# Fitting a Small Binder to a Mixed Greasy and Charged Face of Uracil Phosphoribosyltransferase

## The site and the starting design

The target is uracil phosphoribosyltransferase from Perkinsus, an enzyme that salvages uracil for nucleotide synthesis. The site poses a mixed chemical problem. Exposed strands offer apolar and aromatic side chains, but lysines and arginines sit among them, and a neighbouring helix adds acidic and polar groups. A binder has to cover the greasy patches without burying a charge that has no partner. Every structure and every outcome described here was computed, none was measured, and whether any of these designs really binds is unknown.

Target sequence: MTSLIIDASDDAERARISEVICKHPKNVHILSPTLFLKSQMTILRDADTVKSAEFRRAADRITRLLVEEVINLGWIKCAEDVKVTTPTEETVKGVRLPEDHLMAVSIVRAGESMEAPVQEVFPEARIGKVLIQRDEETAMPKLFYIKLPEFKSSPHVLLLDPMLATGGSCIMAIKSLLEDPNCHIVESDIIFLNLISCPEGIENLTAAYPRVRIVSGCLDRGLNEKAYIVPGLGDFGDRYFGTQ

Starting minibinder, 65 residues: MKFKSLRELIDYVDEKYDFDDEIEAYKAVIDAYFDEFGGKLIIEGDYEVSQEEENGKKKIKIKKL

Computed backbone of the complex, before any changes:
């Protein structure tokens, strides 16, 4: 009962979003569930979407919506009241996006999927990489590698990972960013972009780093026994990159 | 050598230069990438790739053609 359950599912999602927003009114935002967003999410969730190219296209569209929303929320400062002259010699007032002092940091591997849509909007953004994988001995996240460009003062940081499950990888990435001596990153300048989140991940992240800003494509019910988001979409990295 | 993505370049390096594992190939490519481009994303292109040895470790060099 998918389409009729959408109304009941929409009510449950709205209740979850309301609860999260009540607790975190300044720093957590979930995209409005427009028909376009729902259509792209449906492609990602559908187990019959077996072609990586179709999956990638939908994911890239959702990432673009996330980047646009960060701007719309005012979380990245733009030059406002800019006056330009048209080829018809008319003056109009507009806005310009920042051209620099912005870094996109991907949590490898799945977060790398989000780099190209970010660069399409911010072509001069610099890229950082944080490689976090499960430690085979401890079963806990382990930082294997971090590489960041240098900045003289804190840039806006777009932290990228399509899934916010437990939040463990994201929390470790943020810790590594804040400790980096070459970027001077400020917690409130970090904006985490994810396509799908759940209440546990949001709560864990906000408890650890209350000044980090979060934008999610949607807020799913929770986690299963294997720490997958449910209903979720399975393994994002495998589906996006076509592995397995 | 033409690559459609950084990941394709990493896979090439891992196979061609017989790295111990994918993580080590990843680190070597990303280090070389930052040395050449300073963290600017270059999604696809024609690259010259080579390998040197430094202190017993493989070091990758990358140049966009």

In the starting model, helix 2 of the binder ran along the target's strands, near Lys129, Leu131, Phe144, Tyr145 and Lys147. The loop after that helix met the target's Ile127 and Gln119, and helix 1 approached the target's Arg109. This design was the first reference.

## The end of helix 2 and the loop beyond it

The first variant carried Phe34Glu, near the end of helix 2, and Leu41Tyr, in the following loop. Together they are predicted to weaken binding greatly, so the reference stood. In the reference, the binder's Phe34 lay against the target's Lys147, Leu148 and Pro149. Leu41 touched the target's Glu115, Gln119 and Ile127, and its backbone hydrogen-bonded to Gln119. The variant's complex was not modelled with confidence, so no replacement contacts can be read. A charged glutamate probably suits the apolar Leu148 and Pro149 poorly, though Leu41Tyr may share the blame.

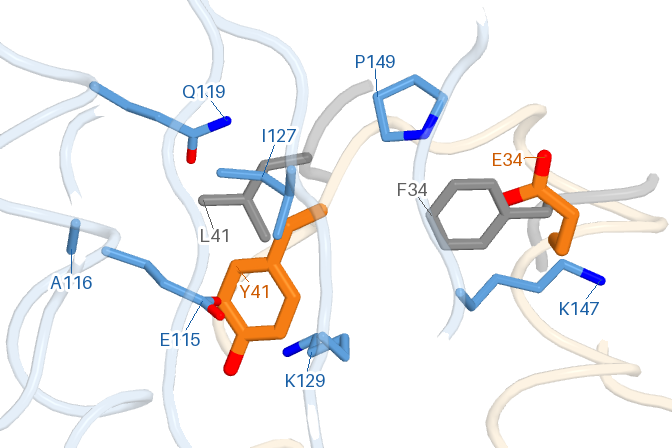
Close-up of Leu41Tyr and Phe34Glu, with the old side chains in gray, the new ones in orange and the target's residues, including Gln119, Ile127, Lys147 and Pro149, in blue. Throughout, dashed lines are the polar contacts of just the one model drawn; the description keeps to bonds found in a majority of the models.

The next variant paired Arg7Leu, in helix 1, with Leu41Val. Predicted affinity is much lower than the reference's, and neither replacement was kept. Arg7 had rested against the target's Arg109, a neighbour of like charge, while Leu41 held the contacts already described. The model again gave no dependable placement for the variant. Valine is smaller than leucine and may have filled the space beside the target's Gln119 and Ile127 less well. Removing the like charge near Arg109 brought no visible rescue.

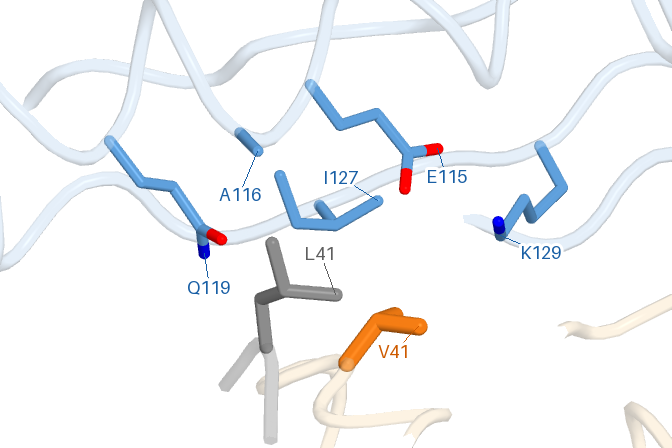
Close-up of Leu41Val near the target's Glu115, Ala116, Gln119, Ile127 and Lys129.

Arg7Glu was then combined with Gly39Glu, in the loop after helix 2. The pair is expected to hurt binding, though less severely than the two variants before it, and the reference was unchanged. Gly39 had formed a backbone-to-backbone hydrogen bond with the target's Ile127. The variant's interface could not be modelled reliably, so the fate of that bond is unknown. Glycine is the most flexible residue, and any side chain there may have restricted the loop. The effect of reversing the charge at position 7 cannot be separated from this.

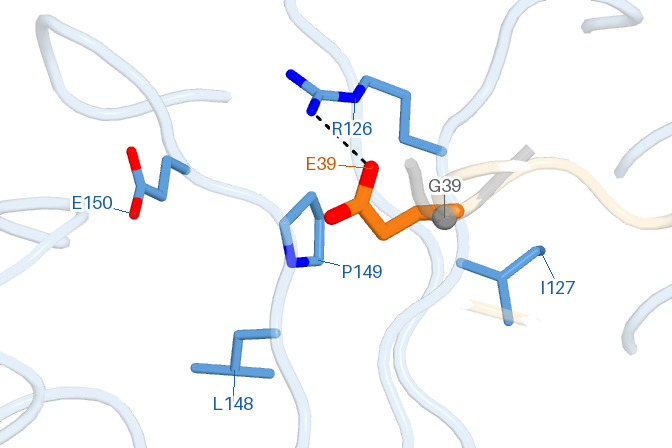
Close-up of Gly39Glu near the target's Arg126, Ile127, Leu148, Pro149 and Glu150.

## The face of helix 2 and its neighbours

Tyr26Met and Phe34Ser, both in helix 2, came next. This variant is predicted to be severely damaging, and the starting design stayed in place. Tyr26 had contacted the target's Val108 and Tyr145 and hydrogen-bonded to its Glu112, while Phe34 covered Lys147, Leu148 and Pro149. What took the place of these contacts is unclear, because the predicted pose was not trustworthy. Serine is much smaller and more polar than phenylalanine, so lost apolar contact at position 34 is a plausible cause. The share owed to Tyr26Met is unknown.

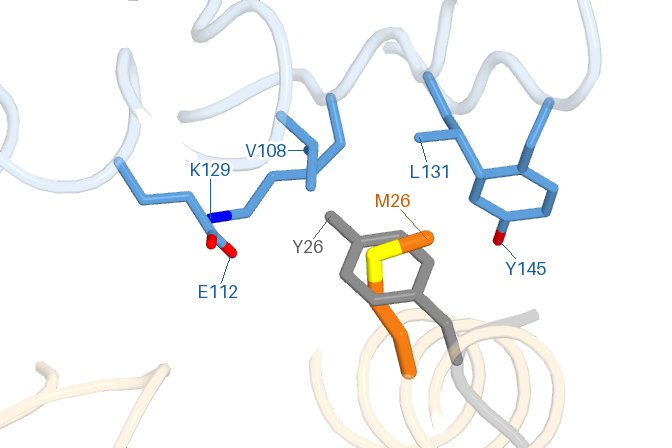
Close-up of Tyr26Met near the target's Val108, Glu112, Lys129, Leu131 and Tyr145.

Leu6Tyr, in helix 1, was tried with Ile43Val, in the loop after helix 2. Predicted affinity is lower, and both replacements were dropped. This complex was modelled with confidence. Leu6 had only grazed the target's Lys129, whereas Tyr6 lay against both Glu112 and Lys129. Position 43 had no lasting target contact before or after. Elsewhere, the binder's Ile23 lost the target's Leu131, and Tyr26 exchanged Tyr145 for Leu131. The bulkier Tyr6 may have shifted its neighbours, but the contacts do not settle why the variant fell behind.

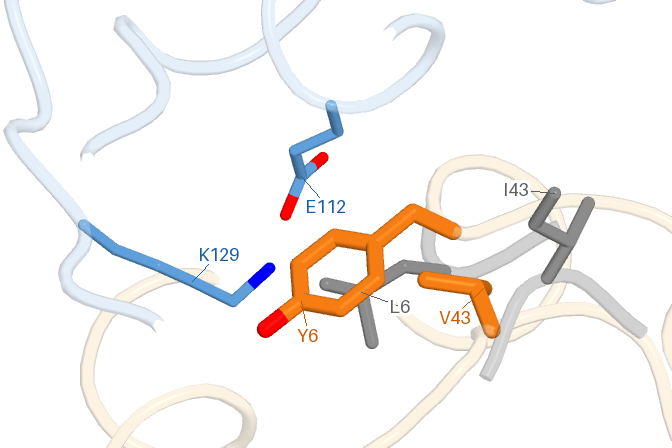
Close-up of Leu6Tyr and Ile43Val, with the old binder laid onto the new pose, near the target's Glu112 and Lys129.

Phe34Tyr and Gly39Asp were introduced together. They are predicted to weaken binding, and the reference held. The positions at stake were Phe34, against the target's Lys147, Leu148 and Pro149, and Gly39, with its backbone hydrogen bond to Ile127. No confident arrangement emerged for the variant. Tyrosine keeps the aromatic ring but adds a polar hydroxyl, which may be unwelcome beside Leu148 and Pro149. Gly39Asp could equally be responsible, since it also puts a side chain where glycine had none.

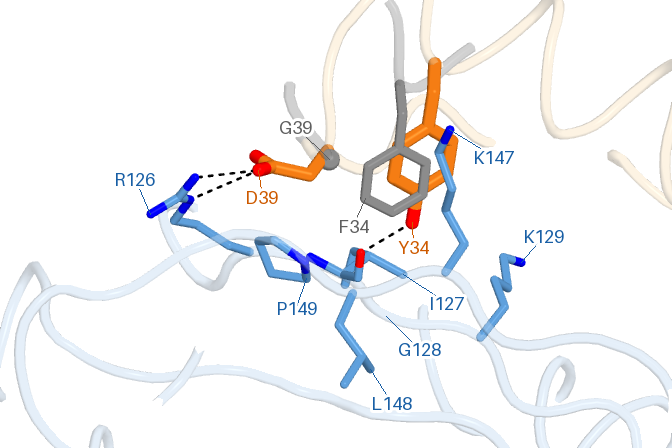
Close-up of Phe34Tyr and Gly39Asp near the target's Arg126, Ile127, Gly128, Lys129, Lys147, Leu148 and Pro149.

Asp31His, in the middle of helix 2, accompanied a second use of Ile43Val. The combination is predicted to be damaging, by a plain margin, and was not carried forward. Asp31 had been among the busiest residues in the reference. It contacted the target's Tyr145, hydrogen-bonded to it through both side chain and backbone, and formed a salt bridge with Lys147. The variant's own contacts could not be established. Histidine lacks aspartate's negative charge, so a lost salt bridge to Lys147 is the likeliest reason.

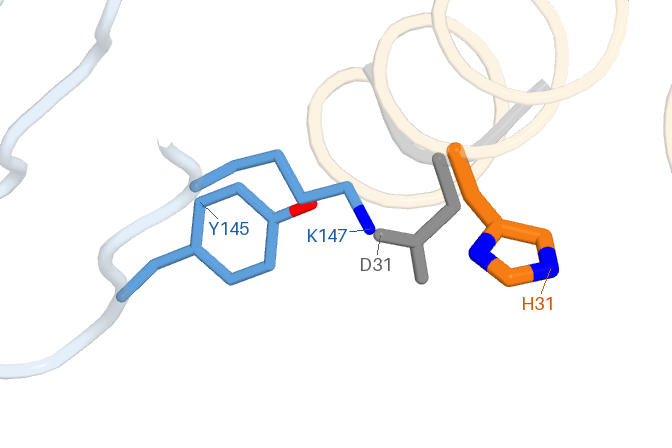
Close-up of Asp31His near the target's Tyr145 and Lys147.

The same helix 2 position was changed again, as Asp31Ser, this time with Leu6Arg in helix 1. Predicted affinity is far lower, and the reference survived. The contacts at risk were again those of Asp31 with the target's Tyr145 and Lys147, while Leu6 had little to lose beyond its slight touch on Lys129. The new interface was too uncertain to describe. Serine, like histidine, cannot supply the negative charge that paired with Lys147. Leu6Arg may have added to the harm.

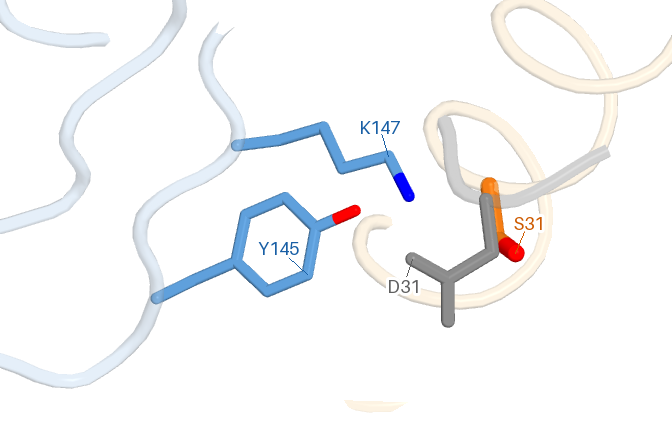
Close-up of Asp31Ser near the target's Tyr145 and Lys147.

Arg7Tyr and Phe34Trp put a new aromatic residue at each of two positions. The variant is predicted to weaken binding greatly, leaving the starting design as the reference. Arg7 had lain beside the target's Arg109, and Phe34 against Lys147, Leu148 and Pro149. The model did not settle on a credible complex. Tryptophan is aromatic and apolar but larger than phenylalanine, so it may simply not have fitted, although the change at Arg7 clouds that reading.

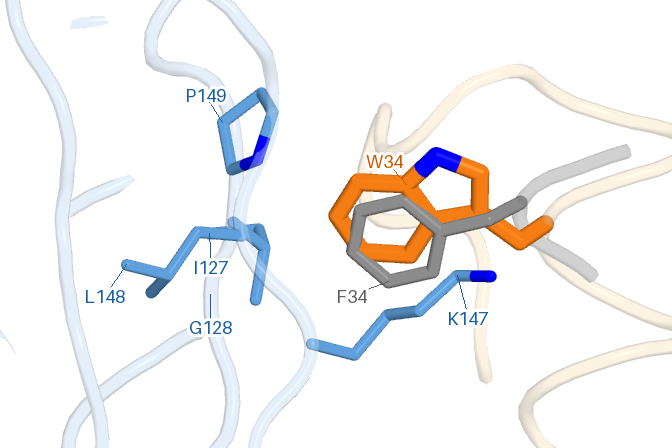
Close-up of Phe34Trp near the target's Ile127, Gly128, Lys147, Leu148 and Pro149.

## Positions 23 and 26 beside the target's strands

Ile23Met, in the loop before helix 2, was joined with Tyr26Asp, in the helix. The pair is predicted to strengthen binding, and both replacements entered the reference. Ile23 had touched the target's Leu131 and Phe144; Met23 kept both and added Ile132 and Gln133. Asp26 only skimmed Val108 and Leu131, giving up Tyr26's contact with Tyr145 and its hydrogen bond to Glu112. Nearby, the binder's Glu24 and Lys27 gained Phe144, and Ile30 traded Tyr145 for Leu131. Methionine's longer, flexible side chain probably helped it reach more of the strand. Asp26's own contacts do not explain a gain, and the two effects remain unseparated.

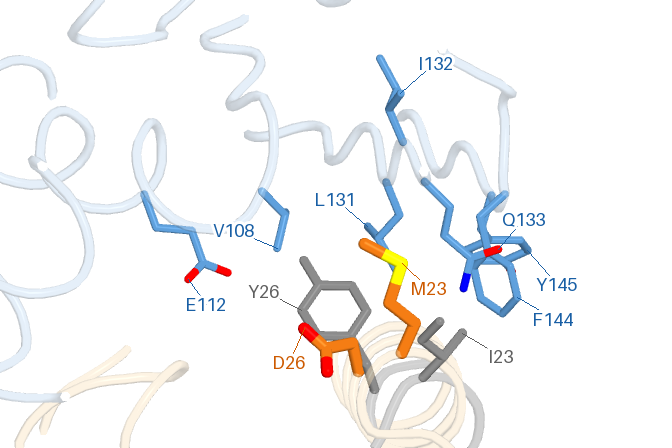
Close-up of Ile23Met and Tyr26Asp near the target's Val108, Glu112, Leu131, Ile132, Gln133, Phe144 and Tyr145.

On this new background, Phe34Asp was combined with Ile43Arg. The variant is predicted to be severely damaging, and the reference with Met23 and Asp26 was retained. Phe34 still covered the target's Lys147, Leu148 and Pro149, and Ile43 still had no lasting partner. The variant's placement was unreliable. Aspartate is short and charged, and is likely a poor substitute for phenylalanine beside Leu148 and Pro149, even with Lys147 close by. Ile43Arg cannot be cleared of blame.

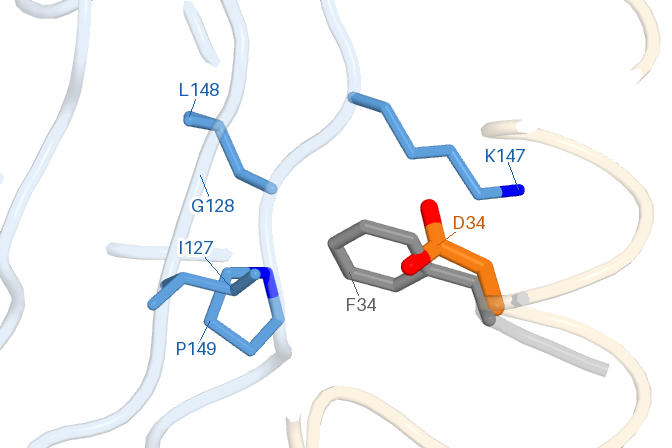
Close-up of Phe34Asp, with the variant laid onto the earlier design's pose, near the target's Ile127, Gly128, Lys147, Leu148 and Pro149.

Leu6Ala and Phe34Leu followed. Predicted affinity is much lower, so neither was adopted, but here the pose was clear. Ala6 brushed the target's Lys129 just as Leu6 had. Leu34 kept Lys147 and Pro149 but lost Leu148. The binder's Met23 also lost Ile132, while Asp26 gained a firmer contact with Leu131 and Asp35 gained a salt bridge with Lys147. Leucine is smaller than phenylalanine and has no aromatic ring, which may explain the poorer cover. With contacts at position 6 unchanged, suspicion leans towards Phe34Leu without proving it.

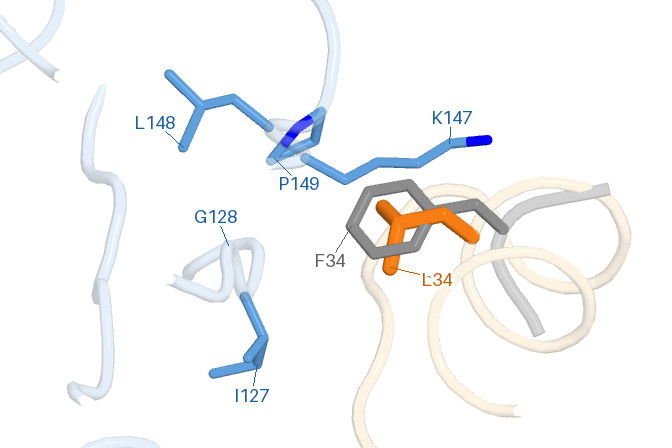
Close-up of Phe34Leu near the target's Ile127, Gly128, Lys147, Leu148 and Pro149.

## The loop at positions 41 and 43

Leu41Met and Ile43Leu changed two residues of the loop together. They are predicted to be advantageous, and both joined Met23 and Asp26 in the reference. Met41 kept the backbone hydrogen bond to the target's Gln119 and the contacts with Gln119 and Ile127, while exchanging Glu115 for Ala125. Leu43 lay against Ala116 and Gln119, where Ile43 had made no steady contact. The binder's Phe34 also gained Ile127, though Glu24 lost Phe144. The added apolar contact at Ala116 is a reasonable source of the gain, but the two replacements were never tested apart.

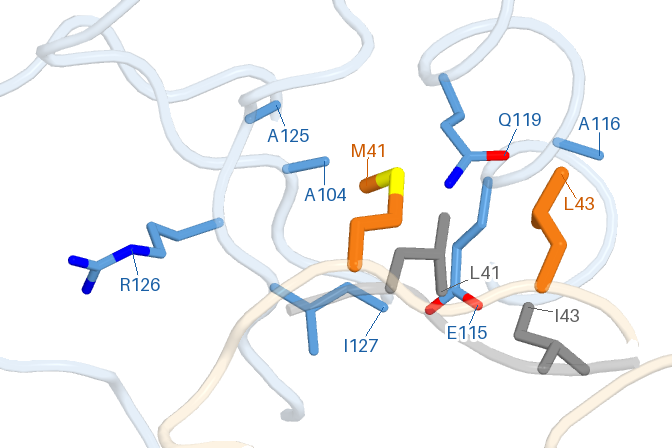
Close-up of Leu41Met and Ile43Leu near the target's Ala104, Glu115, Ala116, Gln119, Ala125, Arg126 and Ile127.

## Helix 1 beside the target's charged helix

Arg7Phe was paired with Gln51Met, in the binder's second strand. This variant is predicted to weaken binding greatly, and the reference did not change. In that reference, Arg7 lay against the target's Arg109 and Phe241 and formed a salt bridge with Glu112. Phe7 kept Arg109 and Phe241 and added Thr243. Position 51 had no steady contact either way. The binder's Glu22 gained a salt bridge with Arg109, and Glu24 regained Phe144, but Asp31 lost its salt bridge with Lys147. Uncharged phenylalanine cannot pair with Glu112, which probably contributed to the loss.

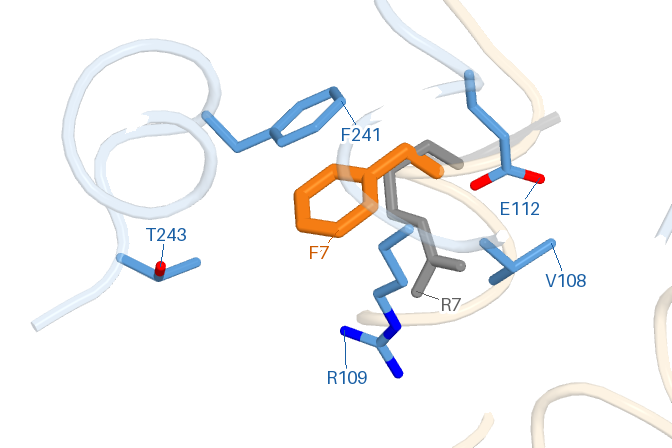
Close-up of Arg7Phe near the target's Val108, Arg109, Glu112, Phe241 and Thr243.

Arg7Phe returned with a different partner, Ile10Lys, also in helix 1. Predicted affinity is again far lower, and both changes were set aside. Phe7 now touched only the target's Phe241. Lys10 sat close to Arg109, where Ile10 had merely grazed Glu112. The binder's Asp14 and Asp26 formed salt bridges with Arg109, and Glu24 met Phe144, but the Asp31 bridge to Lys147 was lost once more. Placing a lysine near an arginine probably added repulsion. Since Arg7Phe fared badly with two different partners, it is the stronger suspect in both.

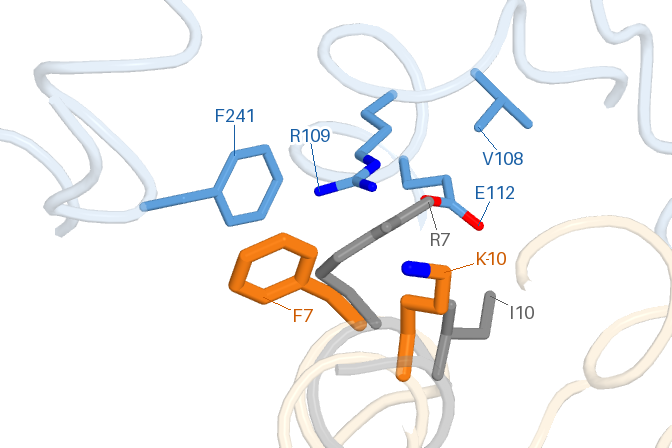
Close-up of Arg7Phe and Ile10Lys near the target's Val108, Arg109, Glu112 and Phe241.

## Helix 2 and Arg7 in the updated interface

Tyr33Leu and Phe34Gln altered adjacent residues in helix 2. The variant is expected to hurt binding badly, and the reference was kept. Tyr33 had made only a glancing contact with the target's Ile127, whereas Phe34 covered Ile127, Lys147, Leu148 and Pro149. The complex was not predicted confidently enough to show what replaced them. Glutamine is polar and lacks the aromatic ring, so it probably suits these apolar neighbours less well, though Tyr33Leu was never tested alone.

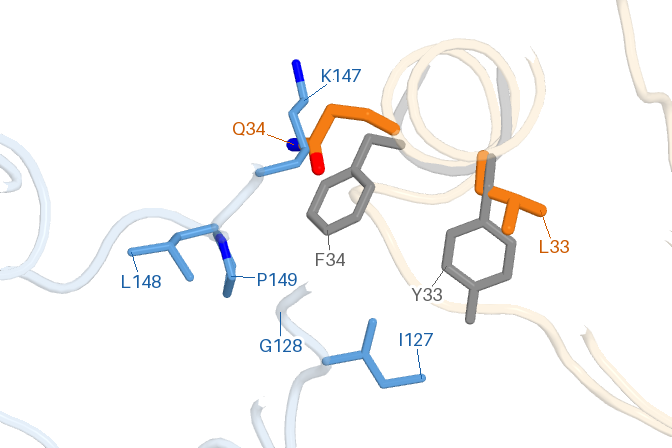
Close-up of Phe34Gln and Tyr33Leu, with the variant laid onto the earlier design's pose, near the target's Ile127, Gly128, Lys147, Leu148 and Pro149.

Arg7Asn, in helix 1, and Lys27Ser, in helix 2, shortened two long basic side chains. They are predicted to be severely damaging, and neither was carried on. Arg7 had contacted the target's Arg109 and Phe241 and bridged to Glu112, and Lys27 had lain along Phe144 and Tyr145. No dependable pose was available for comparison. Asparagine is shorter and uncharged, so losing the salt bridge with Glu112 is a plausible cause. Lys27Ser may also have cost contact with the two aromatic residues.

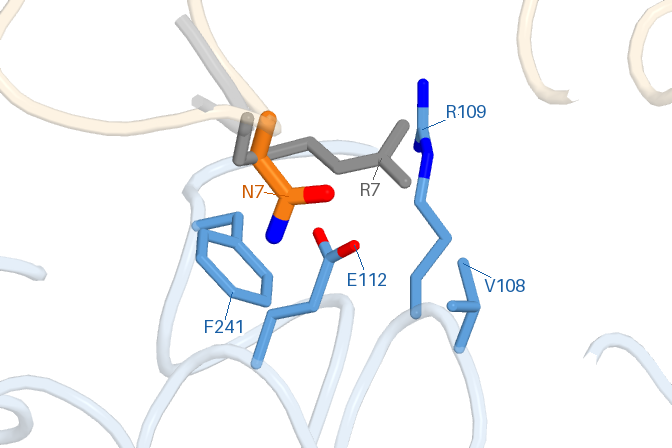
Close-up of Arg7Asn near the target's Val108, Arg109, Glu112 and Phe241.

Asp26Glu was combined with Tyr33Met, both in helix 2. Predicted affinity is much lower than the reference's, and the replacements were rejected. Glu26 contacted the target's Val108 and Leu131 more firmly than Asp26 had, but it also came close to the like-charged Glu112. Met33 lost even Tyr33's light touch on Ile127. Further away, the binder's Asp31 lost its salt bridge with Lys147, Phe34 lost Ile127 and Met41 lost Ala125. Repulsion between Glu26 and Glu112 may have contributed, but the contacts do not show what set off the wider losses.

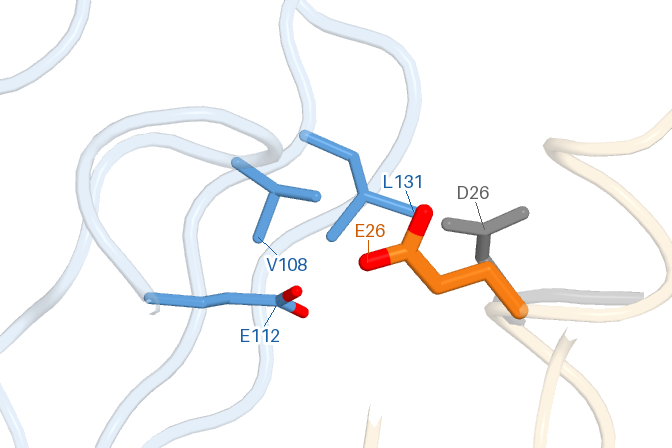
Close-up of Asp26Glu near the target's Val108, Glu112 and Leu131.

## What this target wants from a binder

The best design was therefore the reference carrying Ile23Met, Tyr26Asp, Leu41Met and Ile43Leu. Its predicted affinity is far higher than that of the starting design.

Final sequence: MKFKSLRELIDYVDEKYDFDDEMEADKAVIDAYFDEFGGKMILEGDYEVSQEEENGKKKIKIKKL

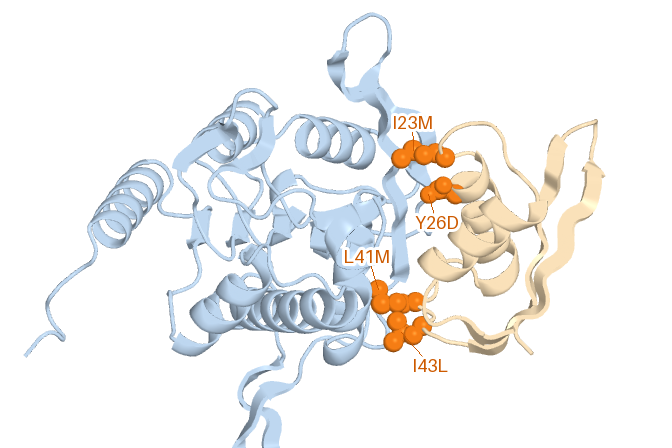
The whole final complex, with the target in pale blue, the binder in pale orange and the side chains that differ from the start shown as orange spheres.

The predictions favor an apolar anchor at each end of helix 2. Before the helix, Met23 spans the target's Leu131, Ile132, Gln133 and Phe144. Near its end, Phe34 covers Ile127, Leu148 and Pro149 beside Lys147. Acidic, polar, smaller and larger substitutes for Phe34 all fared worse, though always alongside another change, so phenylalanine is the safest choice there.

Between these anchors, the predictions favor a negative charge at position 31, where aspartate pairs with the target's Lys147 and hydrogen-bonds to Tyr145. At position 26, aspartate came with a gain and glutamate with a large loss, but both had partners, and the contacts do not explain the preference.

In the loop, Gly39 is best left without a side chain. Flexible, apolar Met41 and Leu43 suit the surface around the target's Ala116, Gln119, Ala125 and Ile127; valine was part of losing variants at both positions. In helix 1, Arg7 is worth keeping for its salt bridge with the target's Glu112, since every substitute tried there, whether apolar, aromatic, polar or acidic, belonged to a weaker predicted design.

The main things to avoid are charged or polar groups against Leu148 and Pro149, the loss of Asp31's charge, and new like charges beside the target's Arg109 or Glu112. Extra contacts alone are a poor guide, because several variants gained some and were still predicted to bind less well.